User: What is the target, and where does the binder sit?

Model: It is an N-acetyltransferase domain-containing protein from Erysipelotrichaceae. The site spans several strands and the neighbouring helices and loops.

User: Here is the target sequence: MNILQKNNEVFIETDRLILRPWKLEDASNLYELIKDPDIGPACGFLPHENPEKSKHILQTVMIAPNSFAITLKEDHRIIGDISIMSYPEKKRVLEDDRAEFGYWLGKEYWHQGYISEALRALIQYAFENLNLNQLWICYFDGNQNSARVAKRNGFKIIRLEKNVEARRIGKTLNLWHTCLNNSEIKLNNQPE

And the starting 88-residue minibinder: SELEEKMDALDFSKMSEEESGKVLKELQENMQENPIVVKKNLLKLYIALKEKGFDDLAEEVAEAVLIVKEIVFENQRAFGGGYGSLLN

The predicted pose of the binder on its target:
């Protein structure tokens, strides 16, 4: 993993990927990926209706610290999104030392190890560069793909939260919470 | 954005307590529409107020930071990456 900082922006290189900040110029490419009804609803949000919706979401949500476009190194094509989302902490103005991962891929890119590759790089970045102490992956009960991704990356099941509303799709589902502590990364994910 | 440009033009370190209170009110009114910009500027405002000793207003700003942090997190969860799950 290589990290490049340029004009206060962070770029993270892996074997096949460049994780980079989203840009407003990405709106059309984002729309082409997220208009697919198999992607947004699978992650708890609705398909974008048009490129202007995608531009609005970029401006208000995705262009943010530690929110990355997943791009292929080969041709710079955007294939998905991955972000490190700091938990809110009451009575604090500072950022929490705990964060949750959010991610999705365009359907064409599923089952090729791209999310695990991106996630492994961001776990290292989160612990070593952001000095976070605890990382979370949460997924709805029955989502075996996310369960396998969490397990492969050393996340341990902590609890099942019952009756969580899946935003935007009108469903109530049970949510698994999995966690990886900074002290545990050296035991589980050391290269050897 | 129009709010971001307006806020970038301000020097919080030079503002009076009354001016800072008006900025806080404007930021609070924009939390739903522009939460990332609001969060950034509330944090800058907090630091400036603490450095100038306006502690009561700084505490009001700190409470606003807690509210907008939750909005940013929930928006990111709902629109940016979801629950990190592929329901397929």
């Amino acid at each position: 993993m290589n990290i490049l900082q340029k004009n206060n922006e962070v770029f993270i290189e892996t074997d096949r990927l460049i994780l980079r900040p989203w840009k407003l110029e990405d709106a059309s490419n984002l729309y082409e990926l997220i208009k697919d009804p198999d992607i947004g609803p699978a992650c708890g949000f609705l398909p974008h209706e048009n490129p202007e919706k995608s531009k609005h979401i970029l401006q208000t949500v995705m262009i943010a610290p530690n929110s990355f476009a997943i791009t292929l190194k080969e041709d710079h094509r955007i294939i998905g999104d991955i972000s490190i989302m700091s938990y809110p902490e009451k009575k604090r103005v500072l950022e929490d030392d705990r964060a949750e991962f959010g991610y999705w891929l365009g359907k064409e890119y599923w089952h090729q190890g791209y999310i695990s590759e991106a996630l492994r790089a961001l776990i290292q970045y989160a612990f070593e560069n952001l000095n976070l102490n605890q990382l979370w992956i949460c997924y709805f009960d029955g989502n075996q793909n996310s369960a396998r991704v969490a397990k492969r990356n050393g996340f341990k099941i902590i609890r099942l939260e019952k009756n969580v509303e899946a935003r935007r799709i009108g469903k109530t589902l049970n949510l698994w919470h999995t966690c990886l502590n900074n002290s545990e990364i050296k035991l589980n994910n050391q290269p050897e | 954005s129009e709010l971001e440009e307006k806020m970038d033009a301000l020097d919080f370190s030079k503002m009076s307590e009354e001016e800072s209170g008006k900025v806080l009110k404007e930021l609070q009114e924009n939390m739903q529409e522009n939460p990332i910009v609001v969060k950034k500027n509330l944090l800058k405002l907090y630091i400036a107020l603490k450095e100038k000793g306006f502690d009561d207003l700084a505490e009001e700003v700190a409470e606003a930071v807690l509210i907008v942090k939750e909005i940013v997190f929930e928006n990111q969860r709902a629109f940016g990456g979801g629950y990190g799950s592929l329901l397929n």

How is each edit judged?

Model: Against the template, the best design so far. All structures and changes in binding are computed, not measured.

User: What does the first step, Leu43Gln with Gly80Ser, do?

Model: Predicted affinity rises, and both edits enter the template. In binder helix 3, Leu43 rests against target Val93; Gln43 hydrogen-bonds to that residue's backbone and to Glu95, and contacts Leu94. In the binder's tail loop, Ser80 trades glycine's backbone hydrogen bond to target Trp104 for several faint contacts. Glutamine's polar tip plausibly helps, but neither edit is tested alone.

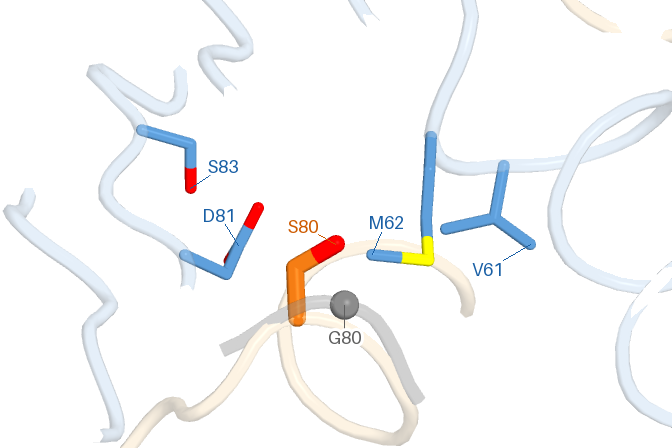
Gly80Ser near target Val61, Met62, Asp81 and Ser83, with the old side chain gray, the new one orange and target residues blue. Here and below, any dashes link polar atoms that lie close in one sampled model; the description keeps to bonds found in a majority of the models.

User: And Asn88Gln, at the binder's tip?

Model: Predicted binding is unchanged. Asn88 grazes target Trp110, while the longer Gln88 reaches Asn145 and makes a backbone hydrogen bond with His111. The template keeps asparagine.

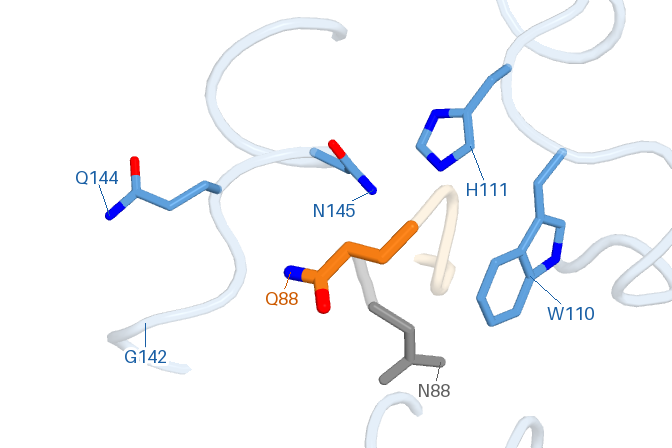
Asn88Gln near target Trp110, His111 and Asn145, with the old binder overlaid on the new pose.

User: What about Gly82Tyr in the tail?

Model: The predicted effect is neutral. Glycine brushes target Cys43, Met85 and Gly102, and the bulky ring only skims Cys138. The binder repositions, gaining contact with target Thr60 but losing some with Arg168 and Leu175.

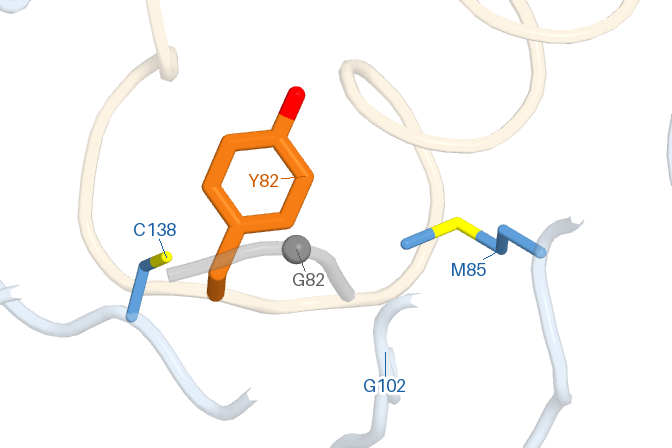
Gly82Tyr with target Met85, Gly102 and Cys138.

User: And Gly84Trp, nearby?

Model: Predicted affinity holds level. Tryptophan lies against target Tyr103 and Trp104, but glycine's backbone hydrogen bond to Asn143 goes, as does binder Gly81's to Tyr103. Gains and losses may cancel.

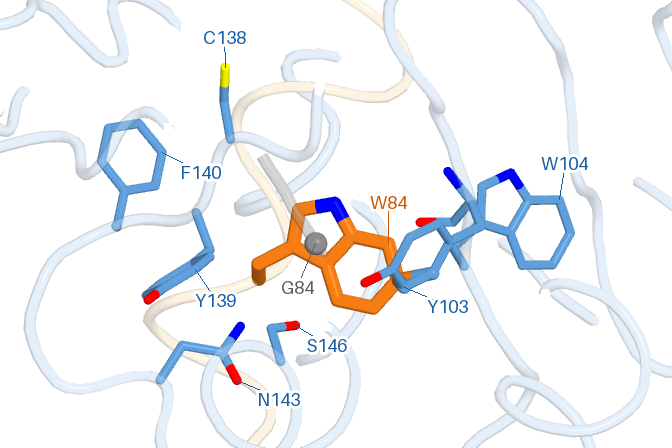
Gly84Trp with target Tyr103, Trp104 and Asn143.

User: How does Ser80Ile fare?

Model: Predicted affinity falls. Isoleucine presses on target Ser83 and Gly102, which serine only brushes, and binder Phe79 loses target Arg168. A branched hydrophobic group may be awkward beside these small and polar strand residues. Ser80 stays.

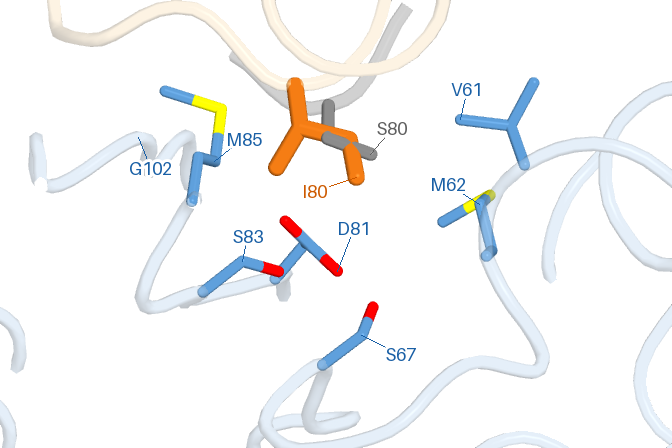
Ser80Ile with target Asp81, Ser83 and Gly102.

User: What happens with Arg77Ala, in helix 4?

Model: The predicted effect is negative. Arginine forms a salt bridge with target Glu100, whereas alanine merely grazes Phe45. Other contacts rearrange too, but losing the charge pair is the likeliest cause, and the template retains arginine.

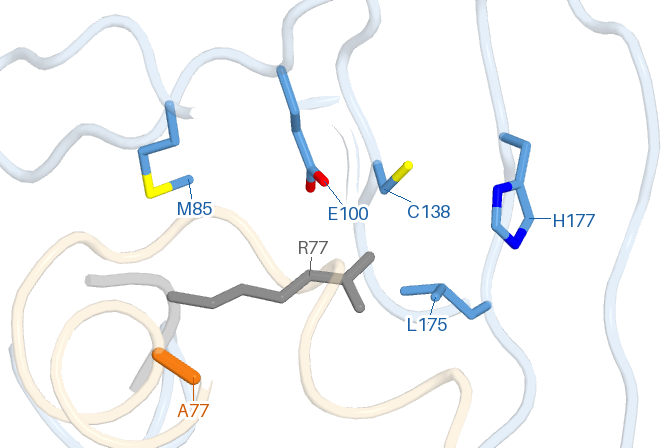
Arg77Ala with target Met85 and Glu100.

User: And Tyr83Phe, which removes a hydroxyl in the tail?

Model: Predicted binding stays about the same. Phenylalanine keeps target Phe140 but gives up Cys43 and Leu175, while binder Ser80 gains a hydrogen bond to target Asp81. The hydroxyl appears dispensable, though the template keeps it.

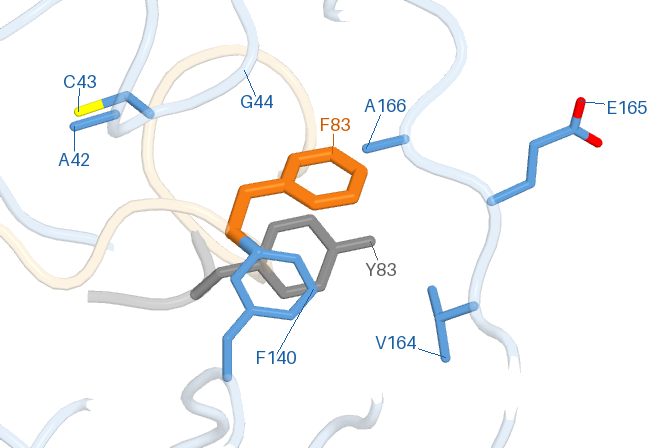
Tyr83Phe with target Cys43, Phe140 and Val164.

User: What about Gln43Tyr together with Asn75Phe?

Model: Predicted binding is reduced, so both are dropped. Tyr43 still hydrogen-bonds to target Glu95, but loses glutamine's bond to the Val93 backbone and its Leu94 contact. In helix 4, Phe75 leans on target Thr60 and Val61, where asparagine only skims Val61; meanwhile binder Ile36 loses Val61. Either edit could be responsible.

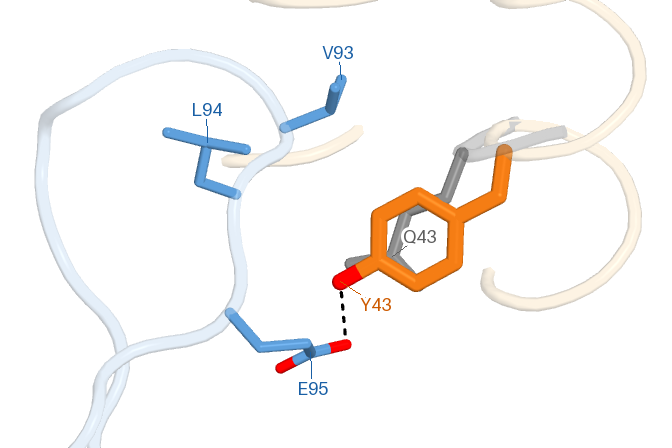
Gln43Tyr with target Val93, Leu94 and Glu95.

User: And Leu66Tyr, in helix 4?

Model: Predicted binding is improved, and Tyr66 joins the template. Leucine contacts target Lys90, while the ring spreads across Pro88, Glu89 and Lys90. Binder Lys69 gains a salt bridge to target Asp96, although binder Lys39 and Gln43 lose their bonds to Glu95. Broader coverage of this target loop probably explains the gain, since aromatic rings sit well against proline and lysine's carbon chain.

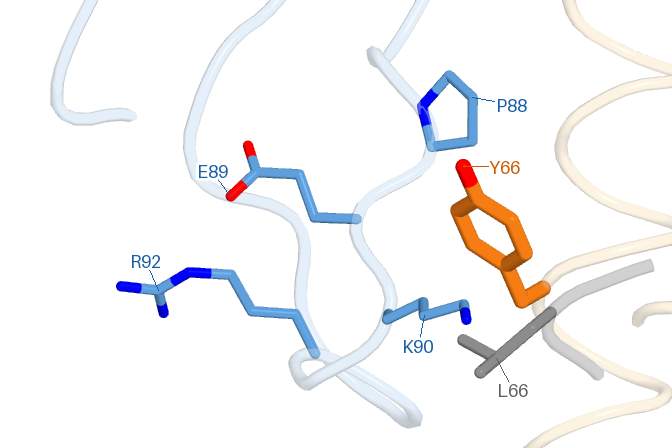
Leu66Tyr with target Pro88, Glu89 and Lys90.

User: What follows from Tyr66Phe with Leu87Arg?

Model: Predicted affinity barely moves, and neither is kept. Phe66 covers the same target residues as tyrosine, suggesting that the ring matters more than its hydroxyl. In the tail, Leu87 has no stable partner, and arginine only brushes target Asp38.

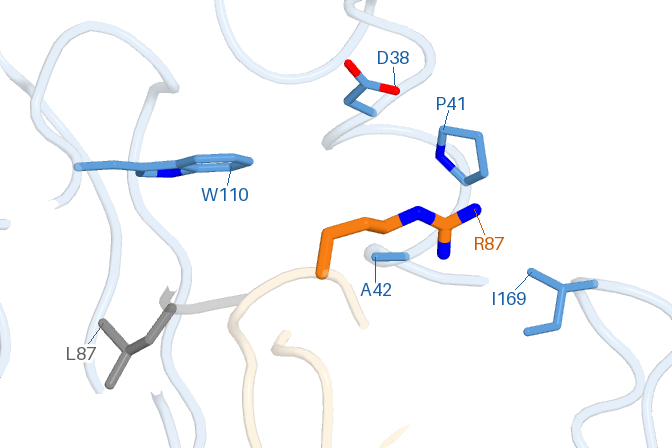
Leu87Arg near target Asp38, Pro41 and Ala42, with the old binder overlaid on the new pose.

User: How about Phe73Asp, in helix 4?

Model: Predicted affinity falls sharply, so Phe73 stays. Its ring lies across target Met85, Ser86, Tyr87, Pro88 and Glu100; aspartate hardly reaches Ser86 and Pro88. The binder moves, and its Tyr66 loses target Pro88 and Glu89. The likely causes are lost hydrophobic coverage and a negative charge near Glu100.

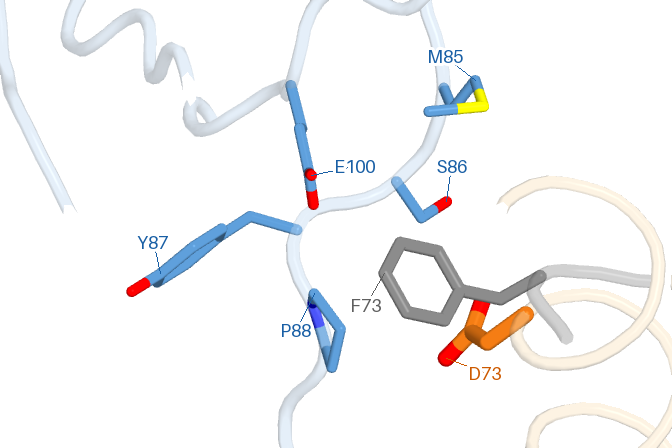
Phe73Asp with target Met85, Ser86, Tyr87, Pro88 and Glu100.

User: And Phe73Tyr with Leu87Tyr?

Model: The predicted effect is negligible. Tyr73 keeps target Met85, Tyr87 and Pro88 and hydrogen-bonds to Glu100, consistent with this patch preferring a ring. Binder residue 87, previously unengaged, now meets target Ala42. Neither edit is carried forward.

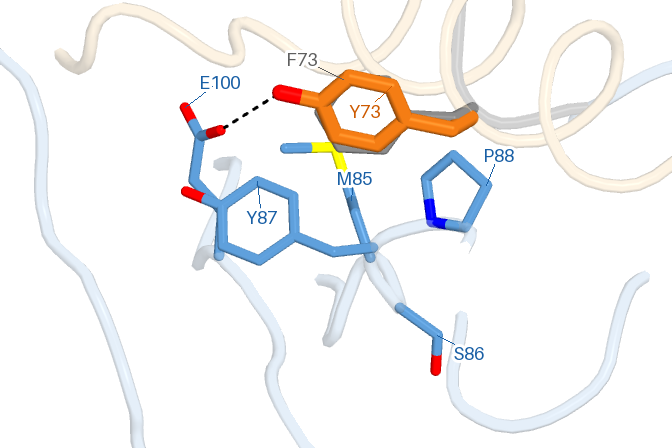
Phe73Tyr with target Met85, Tyr87, Pro88 and Glu100.

User: What do Val65Leu and Gln76Ala do in helix 4?

Model: They leave predicted binding unchanged, and the template stands. Leu65 contacts target Val93 just as valine does, and Ala76 still reaches target Met85. Polar bonds to the target loop reshuffle, with Glu95 regained and Asp96 lost.

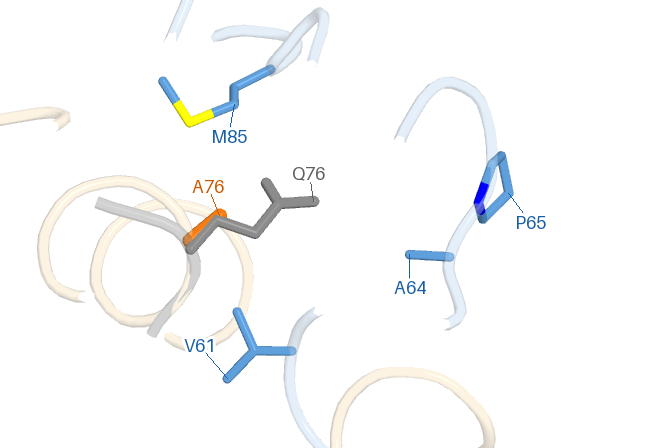
Gln76Ala with target Val61, Ala64 and Met85.

User: What does Asn88Gln do on this template?

Model: Again, predicted affinity is steady. Asparagine grazes target Trp110 and Asn145, and glutamine settles against Trp110. Its partners differ from the earlier attempt, suggesting a mobile tip.

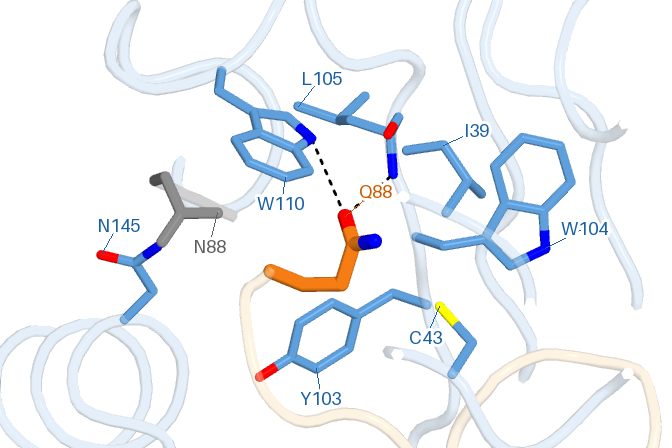
Asn88Gln near target Trp104, Trp110 and Asn145, with the old binder overlaid on the new pose.

User: And Phe79Lys, at the end of helix 4?

Model: Predicted binding is essentially unchanged. Phenylalanine contacts target Phe45, Leu46, Ile57 and Val61; lysine keeps the latter two and adds Met62. Its long carbon chain may partly substitute for the ring. Phe79 remains.

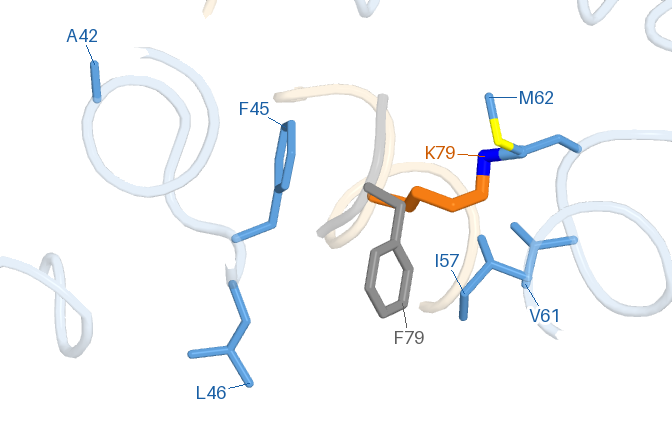
Phe79Lys with target Phe45, Leu46, Ile57, Val61 and Met62.

User: What about Gly81Pro in the tail?

Model: The predicted effect is neutral, so glycine stays. It skims target Gly102, Tyr103 and Trp104, whereas proline nestles against Ala42 and Trp104. Binder Ser80 loses its backbone hydrogen bond to Tyr103, perhaps offsetting that contact.

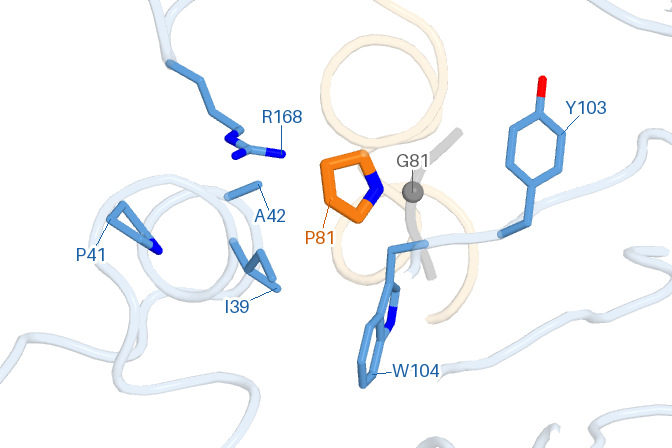
Gly81Pro with target Ala42, Tyr103 and Trp104.

User: Which design is best overall?

Model: The one carrying Leu43Gln, Gly80Ser and Leu66Tyr. Its predicted binding is greatly improved over the start, and its interface is modelled with confidence.

Its sequence is: SELEEKMDALDFSKMSEEESGKVLKELQENMQENPIVVKKNLQKLYIALKEKGFDDLAEEVAEAVYIVKEIVFENQRAFSGGYGSLLN

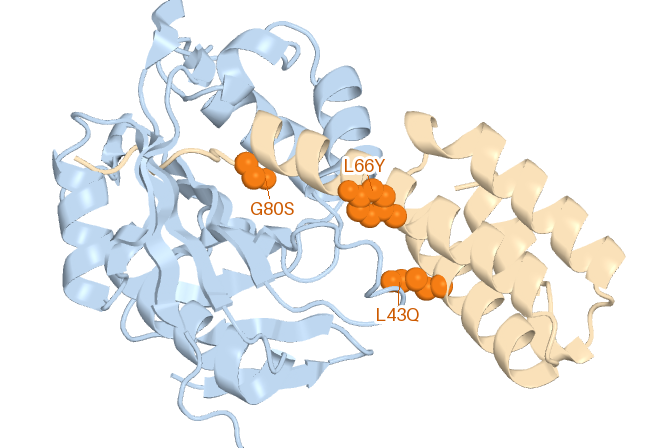
The final complex, with the target pale blue, the binder pale orange and side chains that differ from the start as orange spheres.

User: So what does this target want from a binder?

Model: The predictions favor a helix 4 that covers the target from Met85 to Lys90, with aromatic rings at binder positions 66 and 73, and Arg77 paired with target Glu100. Binder Lys69 also pairs with target Asp96, though it is never varied.

They also favor glutamine at binder position 43, bonding to the target Val93 backbone, together with serine at 80, although that gain belongs to the pair. Binder Tyr46, Ile47, Ala62 and Val65 supply hydrophobic contact around target Val93 and Leu94.

The edits to avoid are aspartate at 73, alanine at 77, isoleucine at 80, and Tyr43 combined with Phe75. Binder position 79 and the tail beyond 80 tolerate the edits tried, but extra contact there brings no clear rise in predicted affinity.